Student: A tryptophan on a helix stands out at this site on human NATD1, where most other residues lie in strands and loops.

The target is: MAHSAAAVPLGALEQGCPIRVEHDRRRRQFTVRLNGCHDRAVLLYEYVGKRIVDLQHTEVPDAYRGRGIAKHLAKAALDFVVEEDLKAHLTCWYIQKYVKENPLPQYLERLQP

The starting nanobody is: EVQLVESGGGLVQPGGSLTLSCAASGSTFGILTMAWYRQAPGKKRELVAEINRGGGAYYMDSVKGRFTISRDNAKNSVYLQMNSLRAEDTAVYYCAATQRLPDGFYEFHWGQGTLVTVSS

Co-folded model of the target and the binder:
């Protein structure tokens, strides 16, 4: 680019709605607010044992795909599993992909076959 | 509430074909991605294929070229055409759907499952 790209805000997804993963523990989902906070991308999970979660599905609205949102969701979910001393099943294909691309020991030791 | 009802499971010979169907009923507003999962005895439930509202599909490697997922958005229905079936495809097959609620949060719904047995 001949002009400074540094003028593009980091929160280019939504002005006034920064890229931030929120964790709704009651609804068992991680979310990123989009479109002036009117839309969300999501990663859904369920408890399937006392300290075992199933990371089930990631949904990103079509208009927001390709911007790294699913990566932020996957990281937040896996960090939650580590921080809470849980084990995880990875039903969601995107998280399976994320772990293959980011095979951190603290993630791998928590995965259930 | 959303209810997912699968049909089309049964006993089939190796090399045979079977078509699974799943319809969403009840409060079906906001249904987005629909999918098929399966669970073989002693194994975890795994994704077989999923399809977004625009028709973009994703398949697990072991079924690519043999299985085809499709959907009818007007009926909130999803189908799985299974060809060249193998004994390893024996499992309970579950329909699943992602629903976006009016408040912007999501739910993930499962069907009851339909048994597919591939046996001589």
């Amino acid at each position: 680019m001949a002009h400074s790209a540094a003028a593009v805000p980091l929160g280019a997804l939504e002005q006034g709605c920064p890229i931030r993963v929120e964790h709704d523990r009651r609804r068992r989902q991680f979310t990123v607010r989009l479109n002036g906070c009117h839309d969300r991308a999501v990663l859904l999970y369920e408890y399937v044992g006392k300290r075992i979660v199933d990371l089930q599905h990631t949904e990103v609205p079509d208009a927001y795909r390709g911007r790294g949102i699913a990566k932020h969701l996957a990281k937040a979910a896996l960090d939650f599993v580590v921080e809470e001393d849980l084990k995880a099943h990875l039903t969601c294909w995107y998280i399976q992909k994320y772990v293959k691309e980011n095979p951190l020991p603290q993630y791998l030791e928590r995965l259930q076959p | 509430e959303v209810q997912l009802v699968e049909s089309g499971g049964g006993l089939v010979q190796p090399g045979g074909s079977l078509t699974l169907s799943c319809a969403a009923s009840g409060s079906t507003f906001g249904i987005l991605t629909m999918a098929w999962y399966r669970q073989a005895p002693g194994k975890k439930r795994e994704l077989v294929a999923e399809i977004n509202r625009g028709g973009g599909a994703y398949y697990m490697d072991s079924v690519k070229g043999r299985f085809t997922i499709s959907r009818d958005n007007a009926k909130n229905s999803v189908y799985l055409q299974m060809n060249s079936l193998r004994a390893e495809d024996t499992a309970v097959y579950y329909c699943a759907a992602t629903q976006r609620l009016p408040d912007g949060f999501y739910e993930f719904h499962w069907g009851q499952g339909t048994l597919v047995t591939v046996s001589s």

How do they meet?

Tutor: All structures and outcomes here are computed rather than measured, so real binding may differ. Numbering runs sequentially along each chain, with no antibody scheme. That tryptophan, the target's Trp93, meets the binder's CDR2 loop and framework. CDR1 touches the target's His57 and Glu59, while CDR3 stretches from those residues across neighbouring strands to its Arg27.

Student: What's the binding outcome of the binder mutations Tyr58Asn and Phe105Pro?

Tutor: No meaningful shift is predicted, so the start remains the working design. In CDR2, Asn58 still touches target Trp93. In CDR3, Phe105 lies against target Asp24, Arg27, Gln29, Thr31 and Arg40, whereas proline reaches only Arg27. New hydrogen bonds elsewhere, from the binder's framework, may offset the losses.

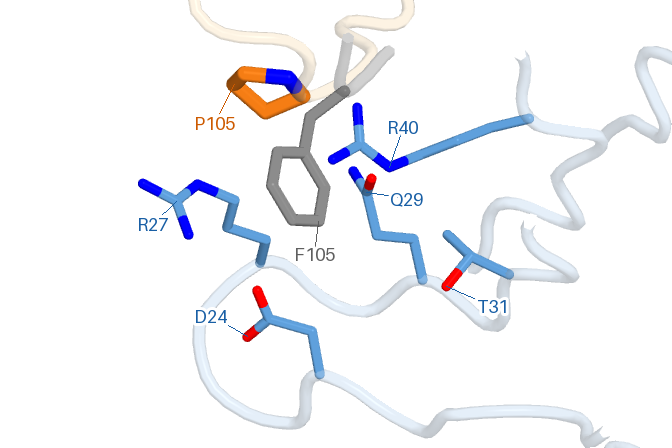
Phe105Pro, with the old side chain gray, the new one orange, and target Asp24, Arg27, Gln29, Thr31 and Arg40 blue. Only one of the repeated predictions is pictured each time, with dashes for its possible hydrogen bonds; the discussion ignores those that don't recur across predictions.

Student: Does binding get worse or better with Tyr58Val and Thr98Arg?

Tutor: Worse, the prediction says. Val58 loses steady contact with target Trp93. In CDR3, Arg98 keeps threonine's hydrogen bond to target His57 and forms a salt bridge with Glu59, but the binder's Leu32 and Thr33 lose their hold on that pair. Neither mutation can be blamed alone.

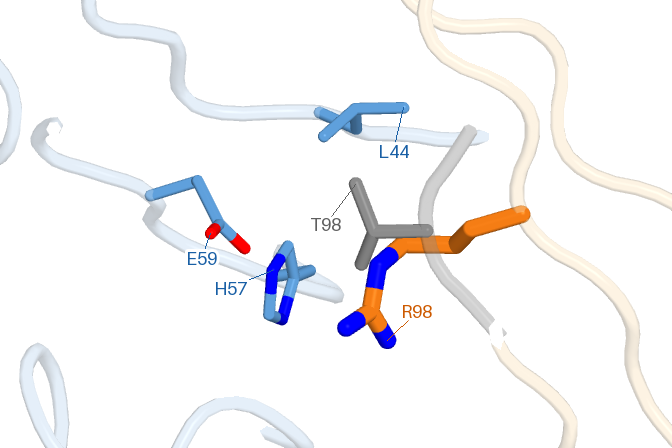
Thr98Arg beside target Leu44, His57 and Glu59.

Student: Compared with the working design, does Thr98Phe improve binding?

Tutor: No, predicted binding declines. The ring adds contact with target Val42 and Leu44 but cannot make threonine's hydrogen bond to His57. Binder Leu32 again parts from target Glu59, suggesting that bulk at 98 disturbs CDR1.

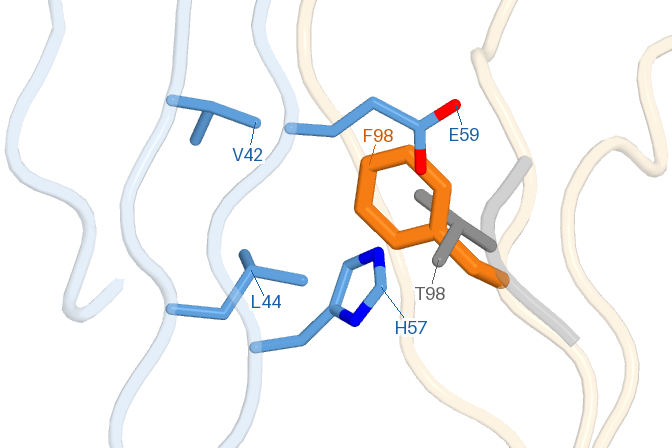
Thr98Phe among target Val42, Leu44, His57 and Glu59.

Student: After Tyr58Asn alone, does the binder attach better?

Tutor: No, it is expected to attach about as before. Asparagine stays against target Trp93, although binder Glu50 loses its hydrogen bond there. The tyrosine ring seems dispensable.

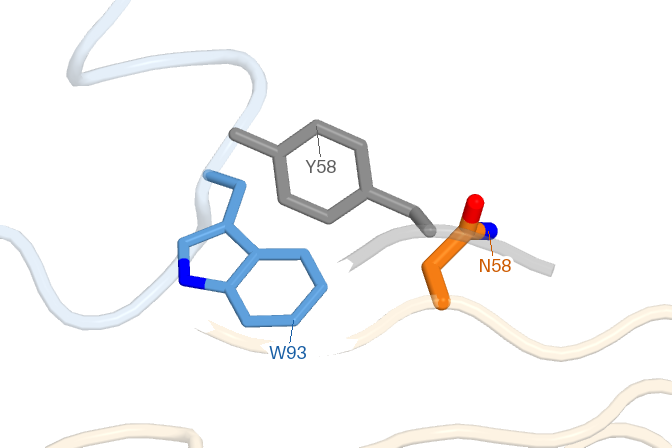
Tyr58Asn beside target Trp93.

Student: What does Tyr106Arg do to binding?

Tutor: It brings a predicted improvement, and this variant becomes the working design. Like tyrosine, this CDR3 arginine hydrogen-bonds through its backbone to target Gln29, bonds to the backbone of Arg40, and rests on Val42 and Leu44. It gives up packing against Arg40 and adds a salt bridge to target Asp39. Its long stem probably suits the hydrophobic patch while its positive tip suits the acid nearby.

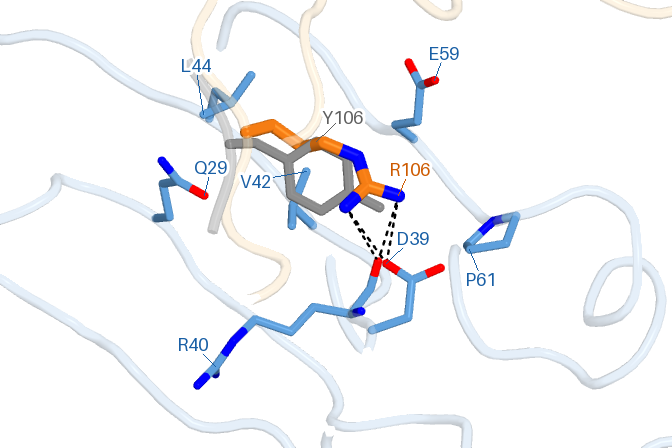
Tyr106Arg with target Gln29, Asp39, Arg40, Val42, Leu44 and Glu59.

Student: Is binding worse or better with Leu32His and Thr33His?

Tutor: Most likely neither, by the prediction. In CDR1, His32 only grazes target Glu59, where leucine sits snugly. His33 leans on Glu59 but lacks threonine's hydrogen bond to it and its contact with target His57. Binder Arg106 also comes against Glu59, perhaps compensating.

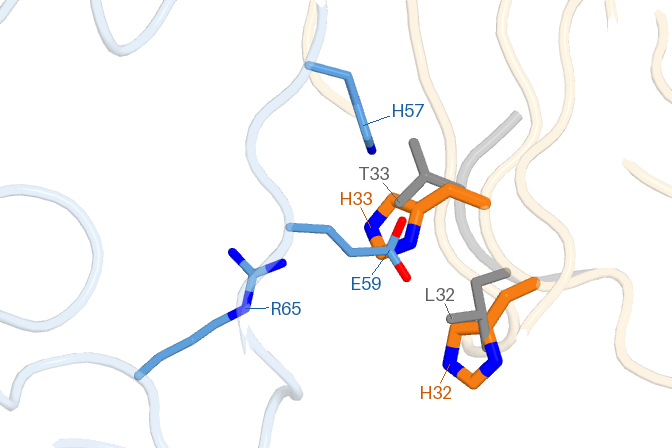
Leu32His and Thr33His near target His57, Glu59 and Arg65.

Student: Does Tyr58Asn improve on the working design now that it carries Arg106?

Tutor: No, computed binding is on a par. Either side chain touches target Trp93. Binder Thr33 and Thr98 lose hydrogen bonds to target Glu59 at no evident cost.

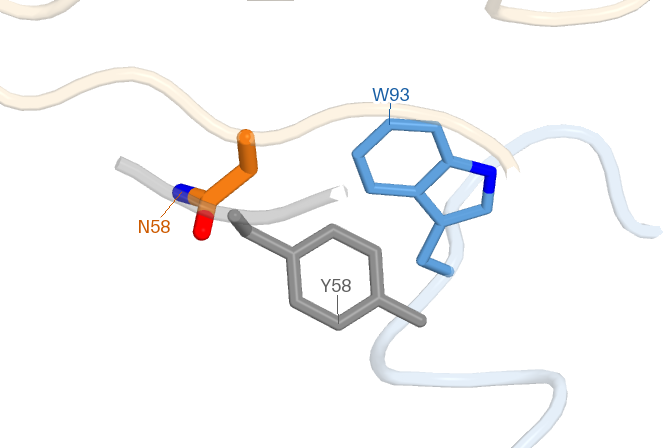
Tyr58Asn next to target Trp93.

Student: Does the binder attach better after Pro102Thr and Gly104Thr?

Tutor: No, it is predicted to attach far less well. The original CDR3 residues only skim the target around His38, yet the variant cannot be placed reliably. Proline restricts the backbone and glycine permits unusual turns, so one or both may shape the loop.

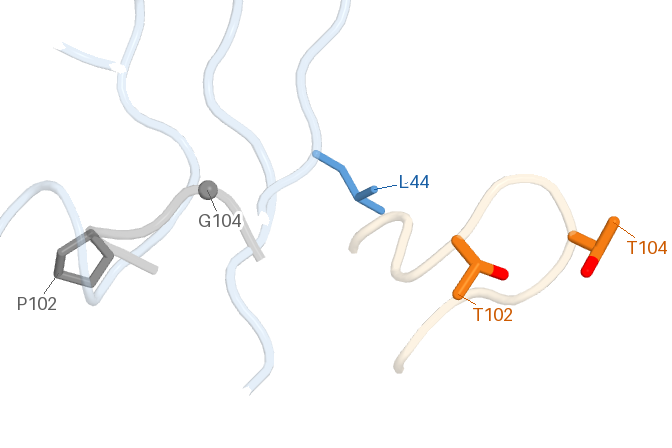
Pro102Thr and Gly104Thr with target Leu44, the old binder overlaid on the new pose.

Student: What's the outcome of Pro102Tyr with Phe105Asp?

Tutor: A large reduction in predicted binding. The ring that spans target Asp24 to Arg40 is gone, as is the proline near target His38, and the new pose is too uncertain to read contacts from. Lost packing, altered loop shape or both could be responsible.

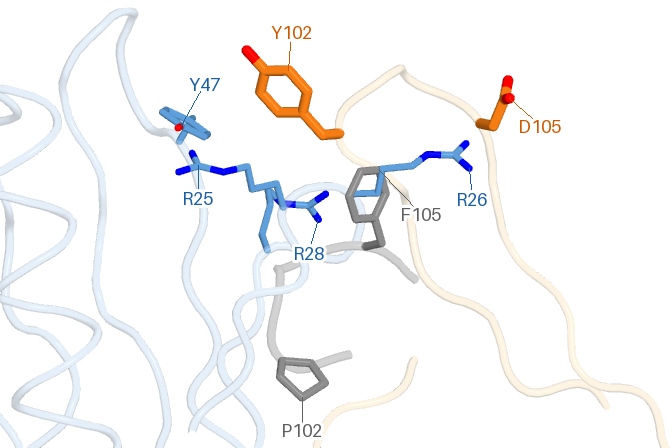
Pro102Tyr and Phe105Asp with target Arg25, Arg26, Arg28 and Tyr47, the old binder overlaid on the new pose.

Student: Does Phe105Trp make binding worse or better?

Tutor: Far worse, in the prediction. Tryptophan touches the same target residues as phenylalanine. Binder Asp103 loses its backbone hydrogen bond to target Arg40, while binder Phe108 gains contact with target Gln56. These small changes don't explain so large a drop.

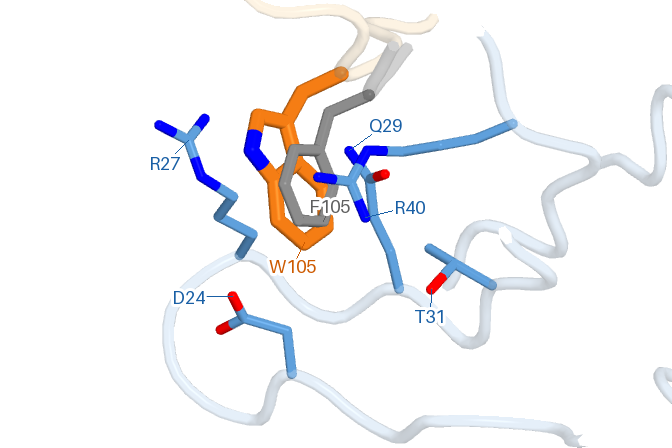
Phe105Trp against target Asp24, Arg27, Gln29, Thr31 and Arg40.

Student: Against the working design, does Tyr58Glu improve binding?

Tutor: Yes, predicted binding improves slightly, and Glu58 is carried forward with Arg106. Glutamate lies against target Trp93 just as tyrosine does, so the contacts offer no clear reason.

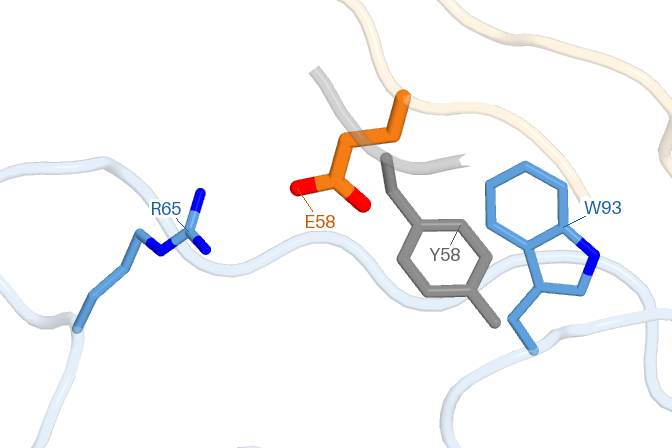
Tyr58Glu with target Arg65 and Trp93.

Student: After the reversal Arg106Tyr, does the binder attach better?

Tutor: No, it is expected to attach less well. In the working design, Arg106 forms salt bridges with target Asp39 and Glu59. Tyrosine keeps the hydrogen bonds and hydrophobic contacts but is uncharged, which points to charge as arginine's advantage.

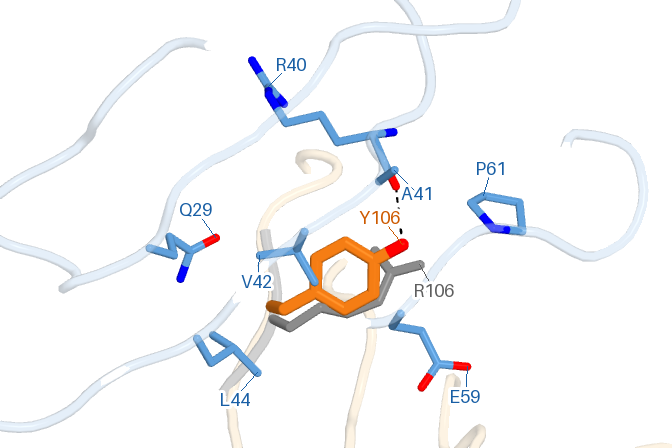
Arg106Tyr with target Gln29, Arg40, Val42, Leu44 and Glu59.

Student: What's the binding outcome of Phe105Leu and Phe108Met?

Tutor: A slight predicted improvement, and both join the working design. Leu105 keeps target Asp24, Gln29 and Arg40 but lets go of Arg27 and Thr31. Met108, also in CDR3, covers target Leu44 and His57 as phenylalanine does. Target Arg27 now meets binder Leu101 and forms a salt bridge with binder Glu107. That may help, but the mutations' effects can't be separated.

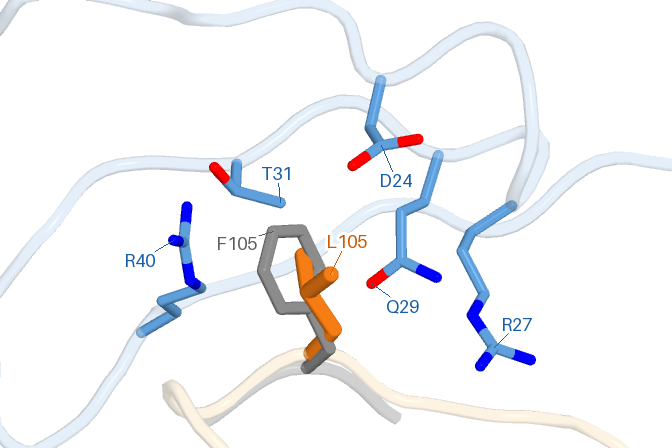
Phe105Leu beside target Asp24, Arg27, Gln29, Thr31 and Arg40.

Student: Is binding worse or better with Tyr59Trp?

Tutor: Most likely neither, as modelled. Either ring at this CDR2 position hardly reaches target Trp93, and added packing elsewhere makes no evident difference.

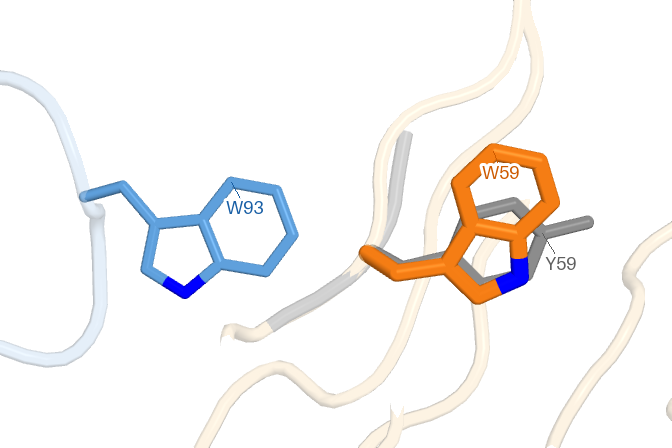
Tyr59Trp near target Trp93.

Student: Does the variant with Thr33Arg and Leu105Trp improve on the working design?

Tutor: Yes, computed binding improves slightly, and both are kept. Arg33 stays against target His57 and hydrogen-bonds to it, where threonine bonds to Glu59. Trp105 keeps target Asp24 and Arg40, gains Arg27 and Thr31, and leaves Gln29, while binder Leu101 and Glu107 release Arg27. Since tryptophan fares so poorly in the earlier variant, its effect seems to depend on the surrounding binder residues, and neither mutation earns the credit alone.

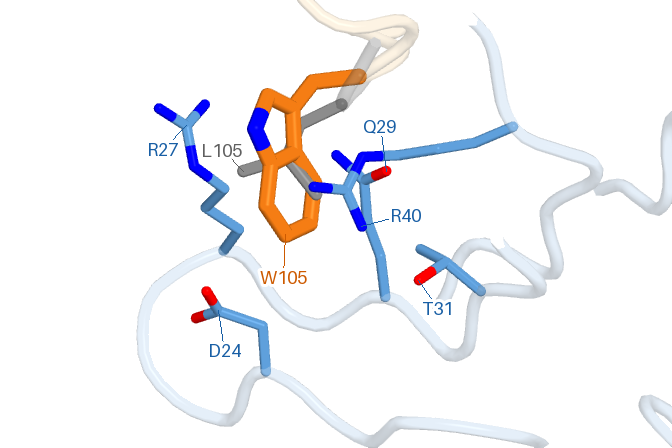
Leu105Trp among target Asp24, Arg27, Gln29, Thr31 and Arg40.

Student: Does the binder attach better after Leu101Glu?

Tutor: No, about as before, by the prediction. This CDR3 leucine now only brushes target Arg27. Glutamate could in principle pair with that arginine, but it finds no lasting contact.

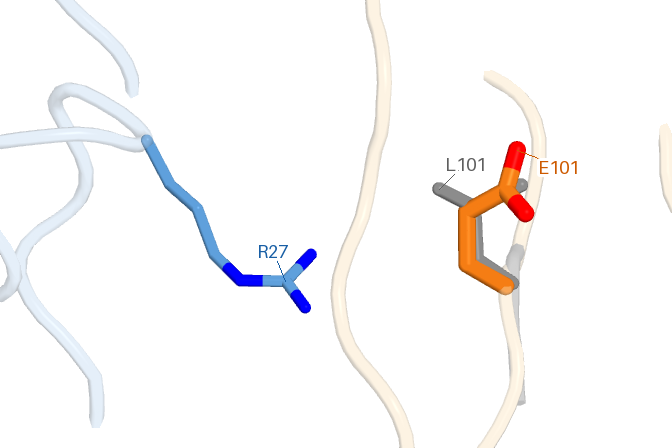
Leu101Glu near target Arg27.

Student: What comes of Glu58Phe with Tyr59Ile?

Tutor: No meaningful shift in predicted binding. Phe58 takes over the contact with target Trp93, and Ile59 loses tyrosine's faint touch. Binder Trp110 gains contacts with target Gln56 and Thr91, while binder Arg33, Lys44 and Leu47 lose hydrogen bonds, possibly an even trade.

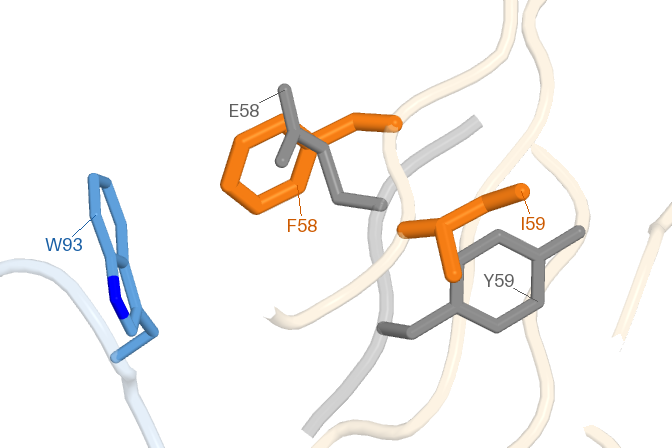
Glu58Phe and Tyr59Ile beside target Trp93.

Student: Does binding get worse or better with Trp105Asp?

Tutor: Far worse, according to the prediction. Aspartate forms salt bridges with target Arg27 and Arg40 but gives up the ring's packing against Asp24, Arg27 and Thr31. Next door, binder Arg106 loses its backbone hydrogen bond to target Gln29 and its contact with Leu44. Charge pairing apparently cannot make up for removing a nonpolar side chain and unsettling its neighbour.

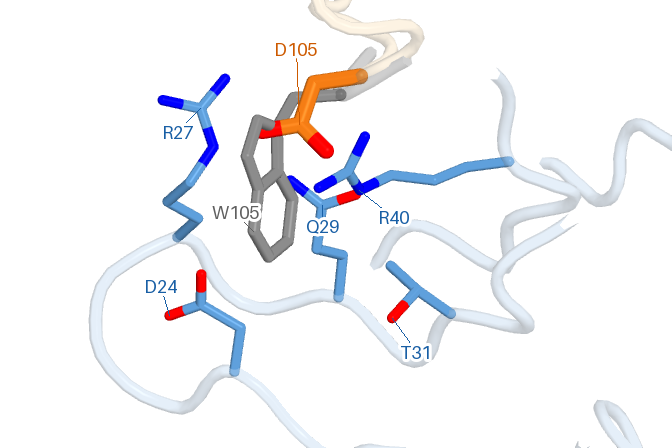
Trp105Asp with target Asp24, Arg27, Gln29, Thr31 and Arg40.

Student: Compared with the present working design, does Arg106Tyr improve binding?

Tutor: No, predicted binding declines. Tyrosine keeps the backbone bond to target Gln29 and touches Arg40, Val42 and Glu59, but loses Leu44 and the salt bridges to Asp39 and Glu59. Positive charge again looks like the advantage.

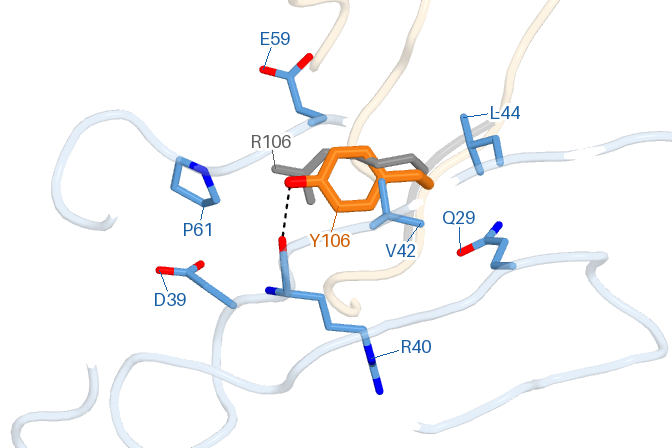
Arg106Tyr among target Gln29, Asp39, Arg40, Val42, Leu44 and Glu59.

Student: Which design comes out best overall?

Tutor: The working design, carrying Thr33Arg, Tyr58Glu, Phe105Trp, Tyr106Arg and Phe108Met. It is predicted to bind far better than the start, with a confidently modelled interface.

Its sequence is: EVQLVESGGGLVQPGGSLTLSCAASGSTFGILRMAWYRQAPGKKRELVAEINRGGGAEYMDSVKGRFTISRDNAKNSVYLQMNSLRAEDTAVYYCAATQRLPDGWREMHWGQGTLVTVSS

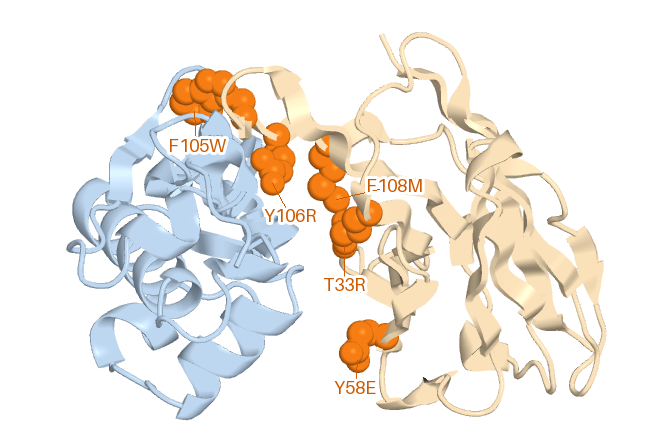
The whole final complex, with the target pale blue, the binder pale orange, and side chains that differ from the start as orange spheres.

Student: So what does this target want from a binder?

Tutor: The predictions most clearly favor arginine over tyrosine at binder position 106, where it crosses target Val42 and Leu44 and pairs with Asp39 and Glu59. Around it, binder Arg100 also pairs with target Asp39, and the backbone of binder Asp103 bonds to target Arg40. Position 108 suits a hydrophobic methionine or phenylalanine against target Leu44 and His57, and Arg33 of the binder adds a hydrogen bond to that histidine.

At binder position 105, they favor a largely nonpolar side chain. Phenylalanine, leucine, proline and tryptophan each serve in some combination, though tryptophan can also be very costly. Target Trp93 is held by binder Leu47, Glu50, Glu58 and Met60, with 58 tolerant and glutamate slightly ahead of tyrosine. The binder's framework Tyr37 and Lys44 cover target Thr91, His89 and the chain's end.

The predictions argue against aspartate at binder position 105, bulky replacements for Thr98, and replacing Pro102 and Gly104 together. They favor a new salt bridge where the surrounding packing and backbone hydrogen bonds largely survive it.